Researcher: This site on a bacterial acylphosphatase mixes small nonpolar side chains, aromatic rings and charges across two helices and their adjoining loops. How can a nanobody cover the greasy parts while satisfying the polar ones?

The target sequence is MKRFRCYFSGRVQGVGFRFYVERAALGFPGLTGFVRNLADGRVEVVAEAEGPVLDAFLEALRGGDLGRNVRRLEVLEEKATGAFADFRITF

The starting nanobody is QVQLVESGGGLVQPGGSLRLSCAASRSITNIVYVGWYRQAPGKERESVASHTRSGIELYADSVKGRFTISRDNAKNTVYLQMNSLKPEDTAVYYCTTFDAGSPKVSWGQGTQVTVSS

Co-folded model of the target and the binder:
Amino acid sequence: MKRFRCYFSGRVQGVGFRFYVERAALGFPGLTGFVRNLADGRVEVVAEAEGPVLDAFLEALRGGDLGRNVRRLEVLEEKATGAFADFRITF
Amino acid sequence: QVQLVESGGGLVQPGGSLRLSCAASRSITNIVYVGWYRQAPGKERESVASHTRSGIELYADSVKGRFTISRDNAKNTVYLQMNSLKPEDTAVYYCTTFDAGSPKVSWGQGTQVTVSS
């Protein structure tokens, strides 16, 4: 069980990216966390799951039409805490 | 929109096997993932298995080693092979896809699986 904290830069706010992330998360068993807009224009995704599940999830987020709007993705690995019951858009 | 039709459910004894099929109305090659959810009476739907576009297979812990997801892109069909079935596997099983282009999660009508003595 790991936690990834991810920062997506580019044309990622106001284009439906958070809704895309939330819907993508449904296909990843045991994946929990959140996605939100940041005031600096980035999108933050925090996800907890087994390492292979997290890797597949990030690949899915970079694919597709909205993934082409991502100019930069930073990923920080953190200690998983089991803090989340589901995956949600937050504010 | 992708239309999805599940089949292959039924009544089976504990320890038995079933193979579920999900026919898609069009190509599933550019789908972010295809997968299976289930919903037992009085419970929320849960993800059981997924097959990503890049070929990664993902499973819920409760079914690892017993269930296998696969797909045949030429037939636009997704399969779930369920072995060593337990009463806890009793549920309606739904095929699902996520199309990044529209972006929409599509669901089938469901097929009932009942595992009982």

Modeller: It begins with binder Y33, Y37 and S50 hydrogen-bonding to target backbone, and binder F98 against the helix carrying target Y20. Numbering is sequential along each chain, not an antibody scheme. All structures and binding effects here, however believable, are computed rather than measured.

Researcher: What does Y33→W + P103→I do, in CDR1 and CDR3?

Modeller: It scores far above the start and becomes the best design so far. Tyrosine hydrogen-bonds to the backbone of target R23 and G27; tryptophan bonds to that of A24 and lies against L26 and G27. Isoleucine extends proline's contact with target Y20 to F19, and its backbone bonds to R23. Both add nonpolar surface, but their shares cannot be separated here.

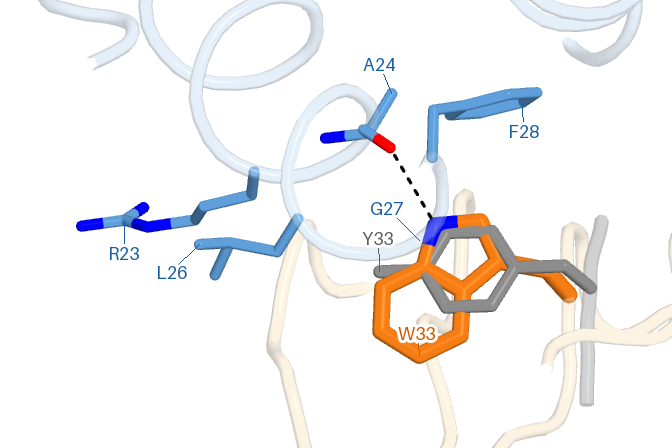
Y33→W beside target R23, A24, L26, G27 and F28, with the old side chain gray, the new one orange and the target blue. These views use one predicted model apiece and draw its polar contacts as dashes; the description keeps to bonds found in a majority of the models.

Researcher: And R53→L + L58→V + Y59→R in CDR2, with F98→Y in CDR3?

Modeller: That mutant scores far below the best design so far and is dropped. No reliable bound arrangement emerges. Shortening L58 might weaken its packing with target F28, P29, V53 and A56, and a hydroxyl might disturb F98's seat, but no single substitution can be blamed.

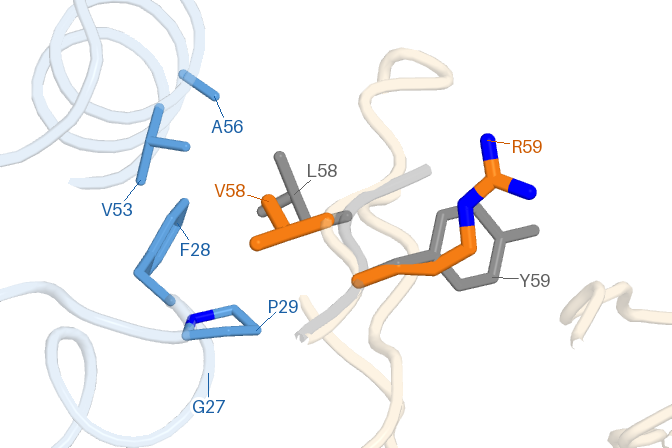
L58→V and Y59→R laid onto the earlier design's pose, near target F28, P29, V53 and A56.

Researcher: What about A100→G in CDR3?

Modeller: It scores above the best design so far and is kept. Alanine rests against target Y20, whereas glycine only grazes Y20 and D65. Less contact does not explain a gain; perhaps glycine lets the loop settle more comfortably.

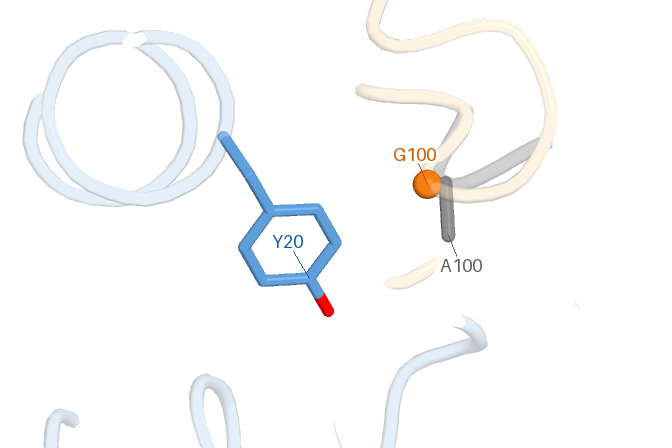
A100→G beside target Y20.

Researcher: How does S50→T + E57→K fare in CDR2?

Modeller: This pair also scores above the best design so far, and both carry forward. Threonine preserves serine's hydrogen bond and packing at target G27, while binder W33 gains contact with target F28. Position 57 makes no lasting contact with either charge. The added methyl or the charge reversal could be responsible.

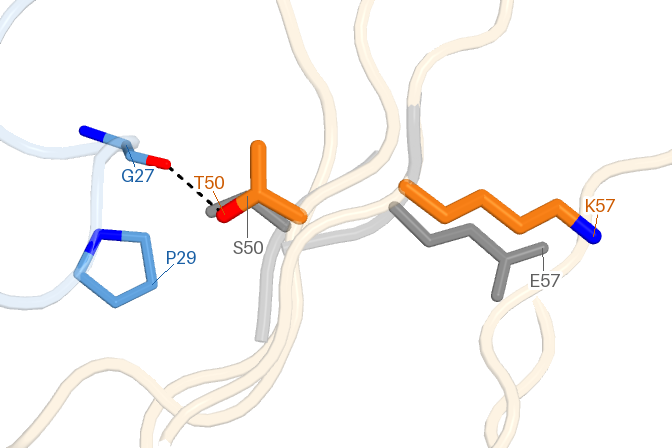
S50→T and E57→K with target G27 and P29.

Researcher: What happens with Y59→R in CDR2 + I103→E in CDR3?

Modeller: The mutant scores far below the best design so far and is discarded. Position 59 skims target P29 either way. Isoleucine covers target G16, F19 and Y20, but glutamate merely brushes R23. A carboxylate is probably a poor partner for that aromatic patch.

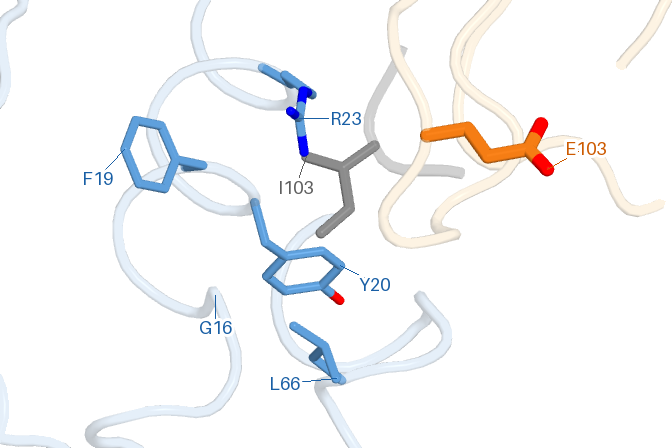
I103→E near target G16, F19, Y20 and R23.

Researcher: And S54→A in CDR2 + G101→R in CDR3?

Modeller: It scores level with the best design so far, which stays in place. Alanine forfeits serine's hydrogen bond to target E59. Arginine leans on target D65, replacing glycine's backbone hydrogen bond. Either both changes matter little, or they cancel.

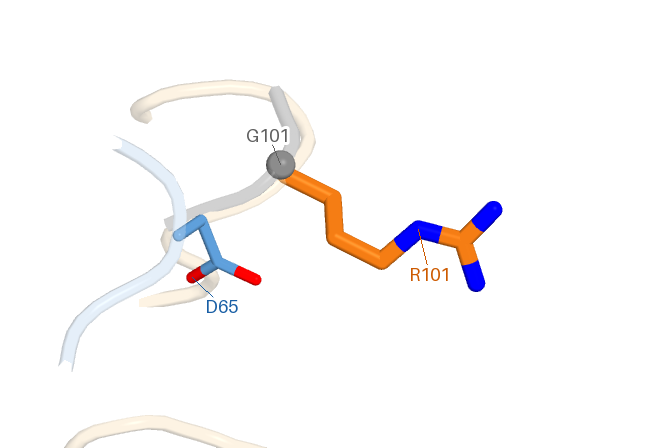
G101→R beside target D65.

Researcher: Suppose S54→A comes with F98→W instead?

Modeller: That scores below the best design so far and is not kept. The bond to target E59 goes again. Tryptophan touches the same target Y20, R23 and A24 as phenylalanine, but binder I103 loses target F19 and binder L58 loses target A56. The larger ring may displace its neighbours, though it is not tested alone.

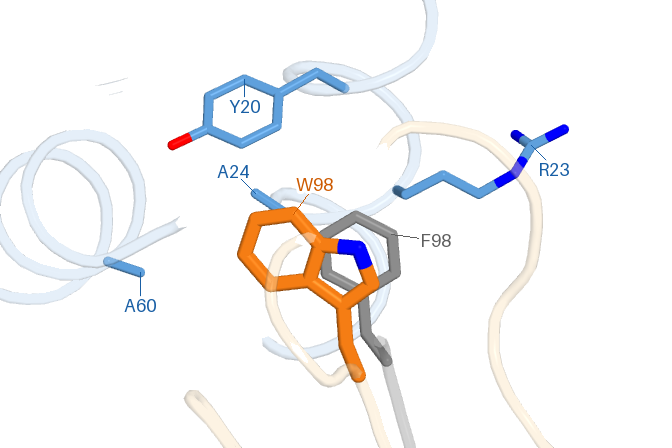
F98→W against target Y20, R23, A24 and A60.

Researcher: What does the reversal W33→Y show?

Modeller: It scores far below the best design so far, so tryptophan stays. Tyrosine regains its two backbone hydrogen bonds, at target R23 and G27, but gives up the bond to A24 and the packing with L26. This isolates position 33, and suggests that the broader indole's fit matters more than an extra hydrogen bond.

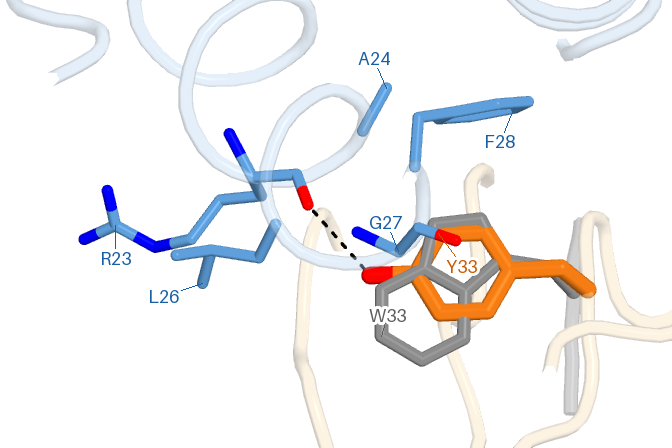
W33→Y among target R23, A24, L26, G27 and F28.

Researcher: How about G100→Y + V105→W, both in CDR3?

Modeller: Together they score far below the best design so far and are rejected. Tyrosine reaches target G63 and G64, and position 105 shifts from target R23 to L26. Meanwhile, binder R53 and G101 lose their hydrogen bonds to target G63 and D65. The added bulk seems to disrupt existing contacts.

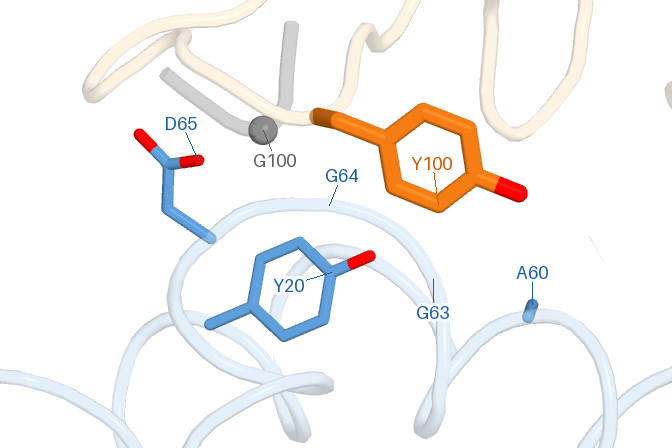
G100→Y near target Y20, G63, G64 and D65.

Researcher: And V32→K in CDR1 + R53→K in CDR2?

Modeller: This mutant scores far below the best design so far and is set aside. Valine hardly meets the target, whereas K32 hydrogen-bonds to target Y20 and the backbone of A60 and R62. K53 loses arginine's bond to target G63. The new bonds may not repay the cost of taking a lysine's charge out of water, but either substitution could be at fault.

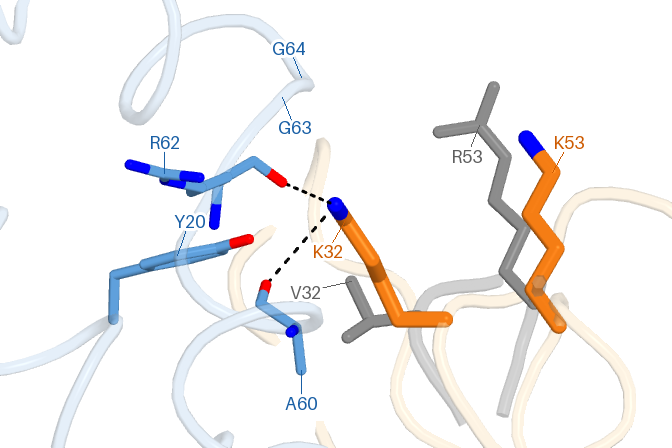
V32→K and R53→K with target Y20, A60, R62 and G63.

Researcher: What follows from I56→Y in CDR2 + F98→G in CDR3?

Modeller: It scores far below the best design so far and goes no further. The complex cannot be modelled with confidence. Glycine removes the ring that covers target Y20, R23 and A24, plausibly leaving a hole, while tyrosine may crowd isoleucine's place against target A56.

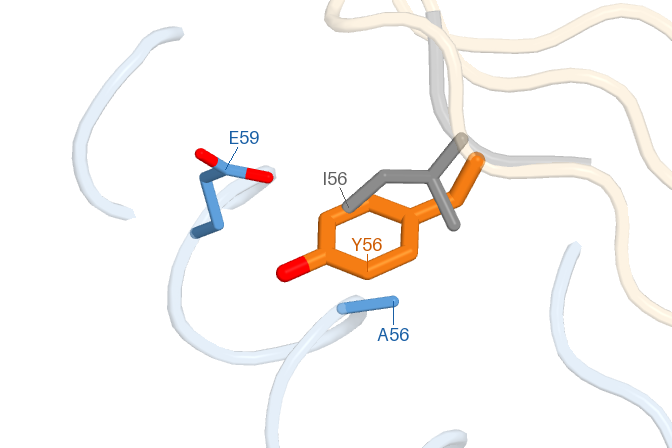
I56→Y near target A56 and E59.

Researcher: What about Y59→R alone?

Modeller: It scores about the same as the best design so far and is not adopted. Both side chains only skim target P29. That tolerance points to I103→E as the likely cause of the earlier loss when the two were paired.

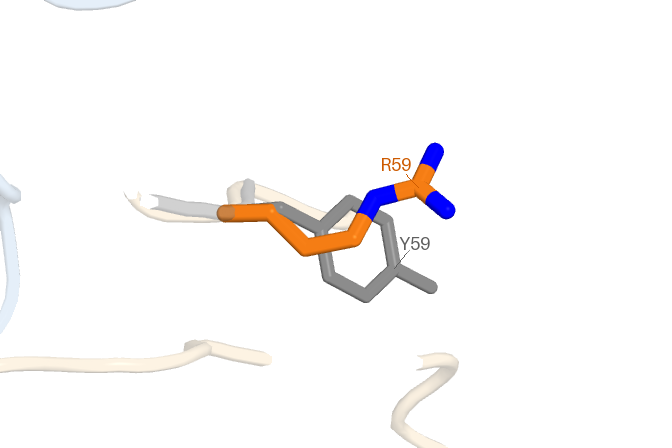
Y59→R, with no target residue close enough to be drawn.

Researcher: And G100→R by itself?

Modeller: The result scores far below the best design so far, so glycine remains. Where glycine makes only glancing contact, arginine hydrogen-bonds to the backbone of target G63, and its own backbone bonds to D65. Yet binder R53 and G101 lose their bonds to those same residues. Taken with the alanine and tyrosine results, this suggests that position 100 prefers no side chain.

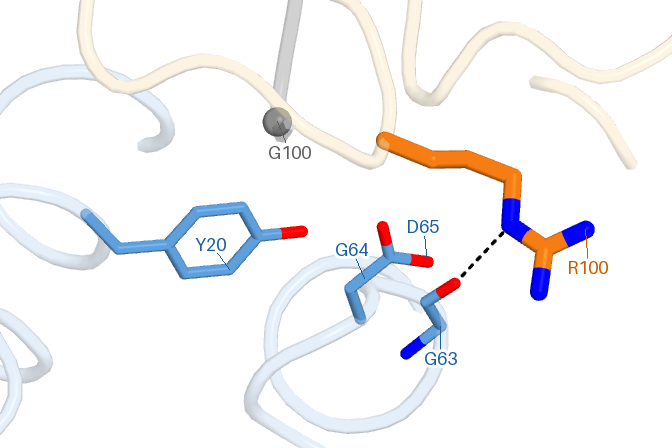
G100→R near target Y20, G63, G64 and D65.

Researcher: How does V32→I in CDR1 + L58→M in CDR2 compare?

Modeller: It scores far below the best design so far and is dropped. Isoleucine gains packing with target A60 and G63. Methionine keeps target F28 and A56 but trades P29 for V53. Leucine's branched shape may fit better, although these modest contact changes do not explain so large a loss.

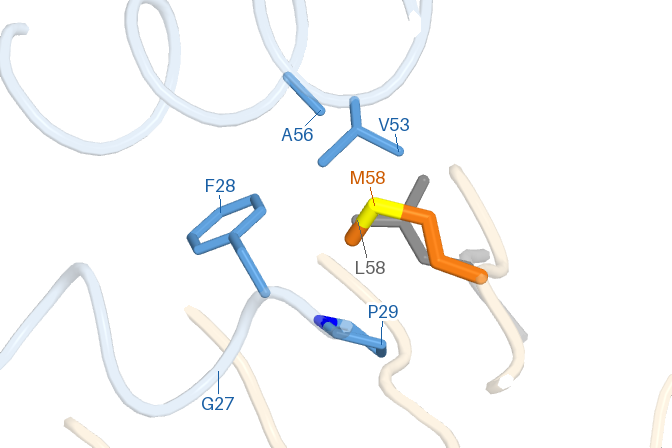
L58→M among target F28, P29, V53 and A56.

Researcher: What of V32→I + W33→L + S54→A + F98→W, across all three CDRs?

Modeller: The combination scores far below the best design so far and is not retained. I32 and W98 reach target A60, and A54 loses target E59. Leucine at 33 holds only target F28, surrendering L26, G27 and the hydrogen bond to A24. That fits the importance of tryptophan there, though the other substitutions may contribute.

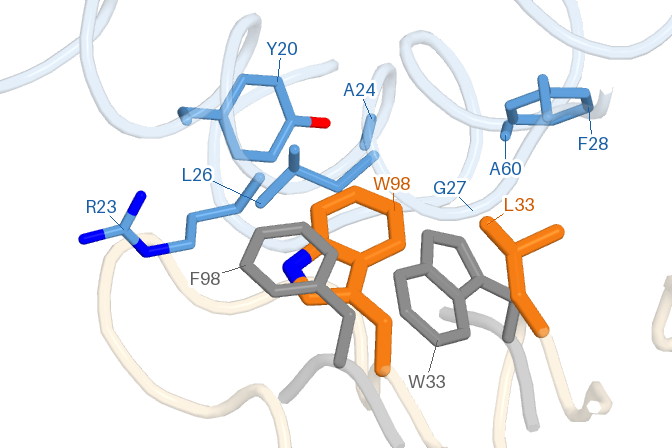
W33→L and F98→W with target Y20, A24, L26, G27, F28 and A60.

Researcher: And I31→L in CDR1 + I56→V in CDR2 + G101→R + S102→R in CDR3?

Modeller: This one scores above the best design so far and replaces it. Positions 31 and 102 have no stable contact before or after. Valine loosens the contact with target A56, and R101 only grazes target D65, losing glycine's hydrogen bond. Binder L58 gains target V53, while binder R53 loses its bond to target G63 and is modelled in a salt bridge with D65. Positive charge near that aspartate may help, but the contacts single out no cause.

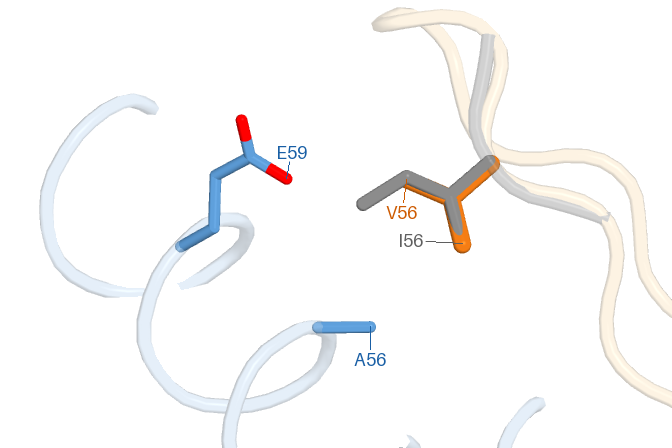
I56→V beside target A56 and E59.

Researcher: Which design is best overall?

Modeller: That last mutant, which scores far above the start and has a confidently predicted interface. It carries I31→L + Y33→W + S50→T + I56→V + E57→K + A100→G + G101→R + S102→R + P103→I.

Its sequence is QVQLVESGGGLVQPGGSLRLSCAASRSITNLVWVGWYRQAPGKERESVATHTRSGVKLYADSVKGRFTISRDNAKNTVYLQMNSLKPEDTAVYYCTTFDGRRIKVSWGQGTQVTVSS

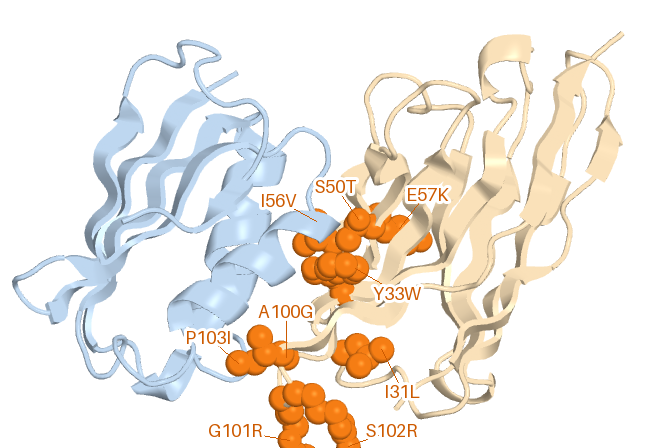
The whole final complex, with the target pale blue, the binder pale orange and side chains that differ from the start as orange spheres.

Researcher: So what does this target want from a binder?

Modeller: The predictions favor nonpolar packing anchored by hydrogen bonds to exposed target backbone. The clearest preferences are binder W33, spanning target A24, L26, G27 and F28, and glycine at binder position 100. Binder Y37 and T50 supply further bonds to the backbone of target L26 and G27.

With less direct evidence, they favor binder F98 against target Y20, R23 and A24, a nonpolar residue like I103 over target F19 and Y20, and binder L58 against target F28 and P29. At the edge, binder R53 and S54 meet target D65 and E59, while binder position 59 accepts tyrosine or arginine.

They argue against a smaller residue at binder 33, bulk at 100 and an acid at 103, and more tentatively against enlarging 32 or replacing F98. Extra hydrogen bonds alone do not improve predicted binding here, particularly when they displace existing ones.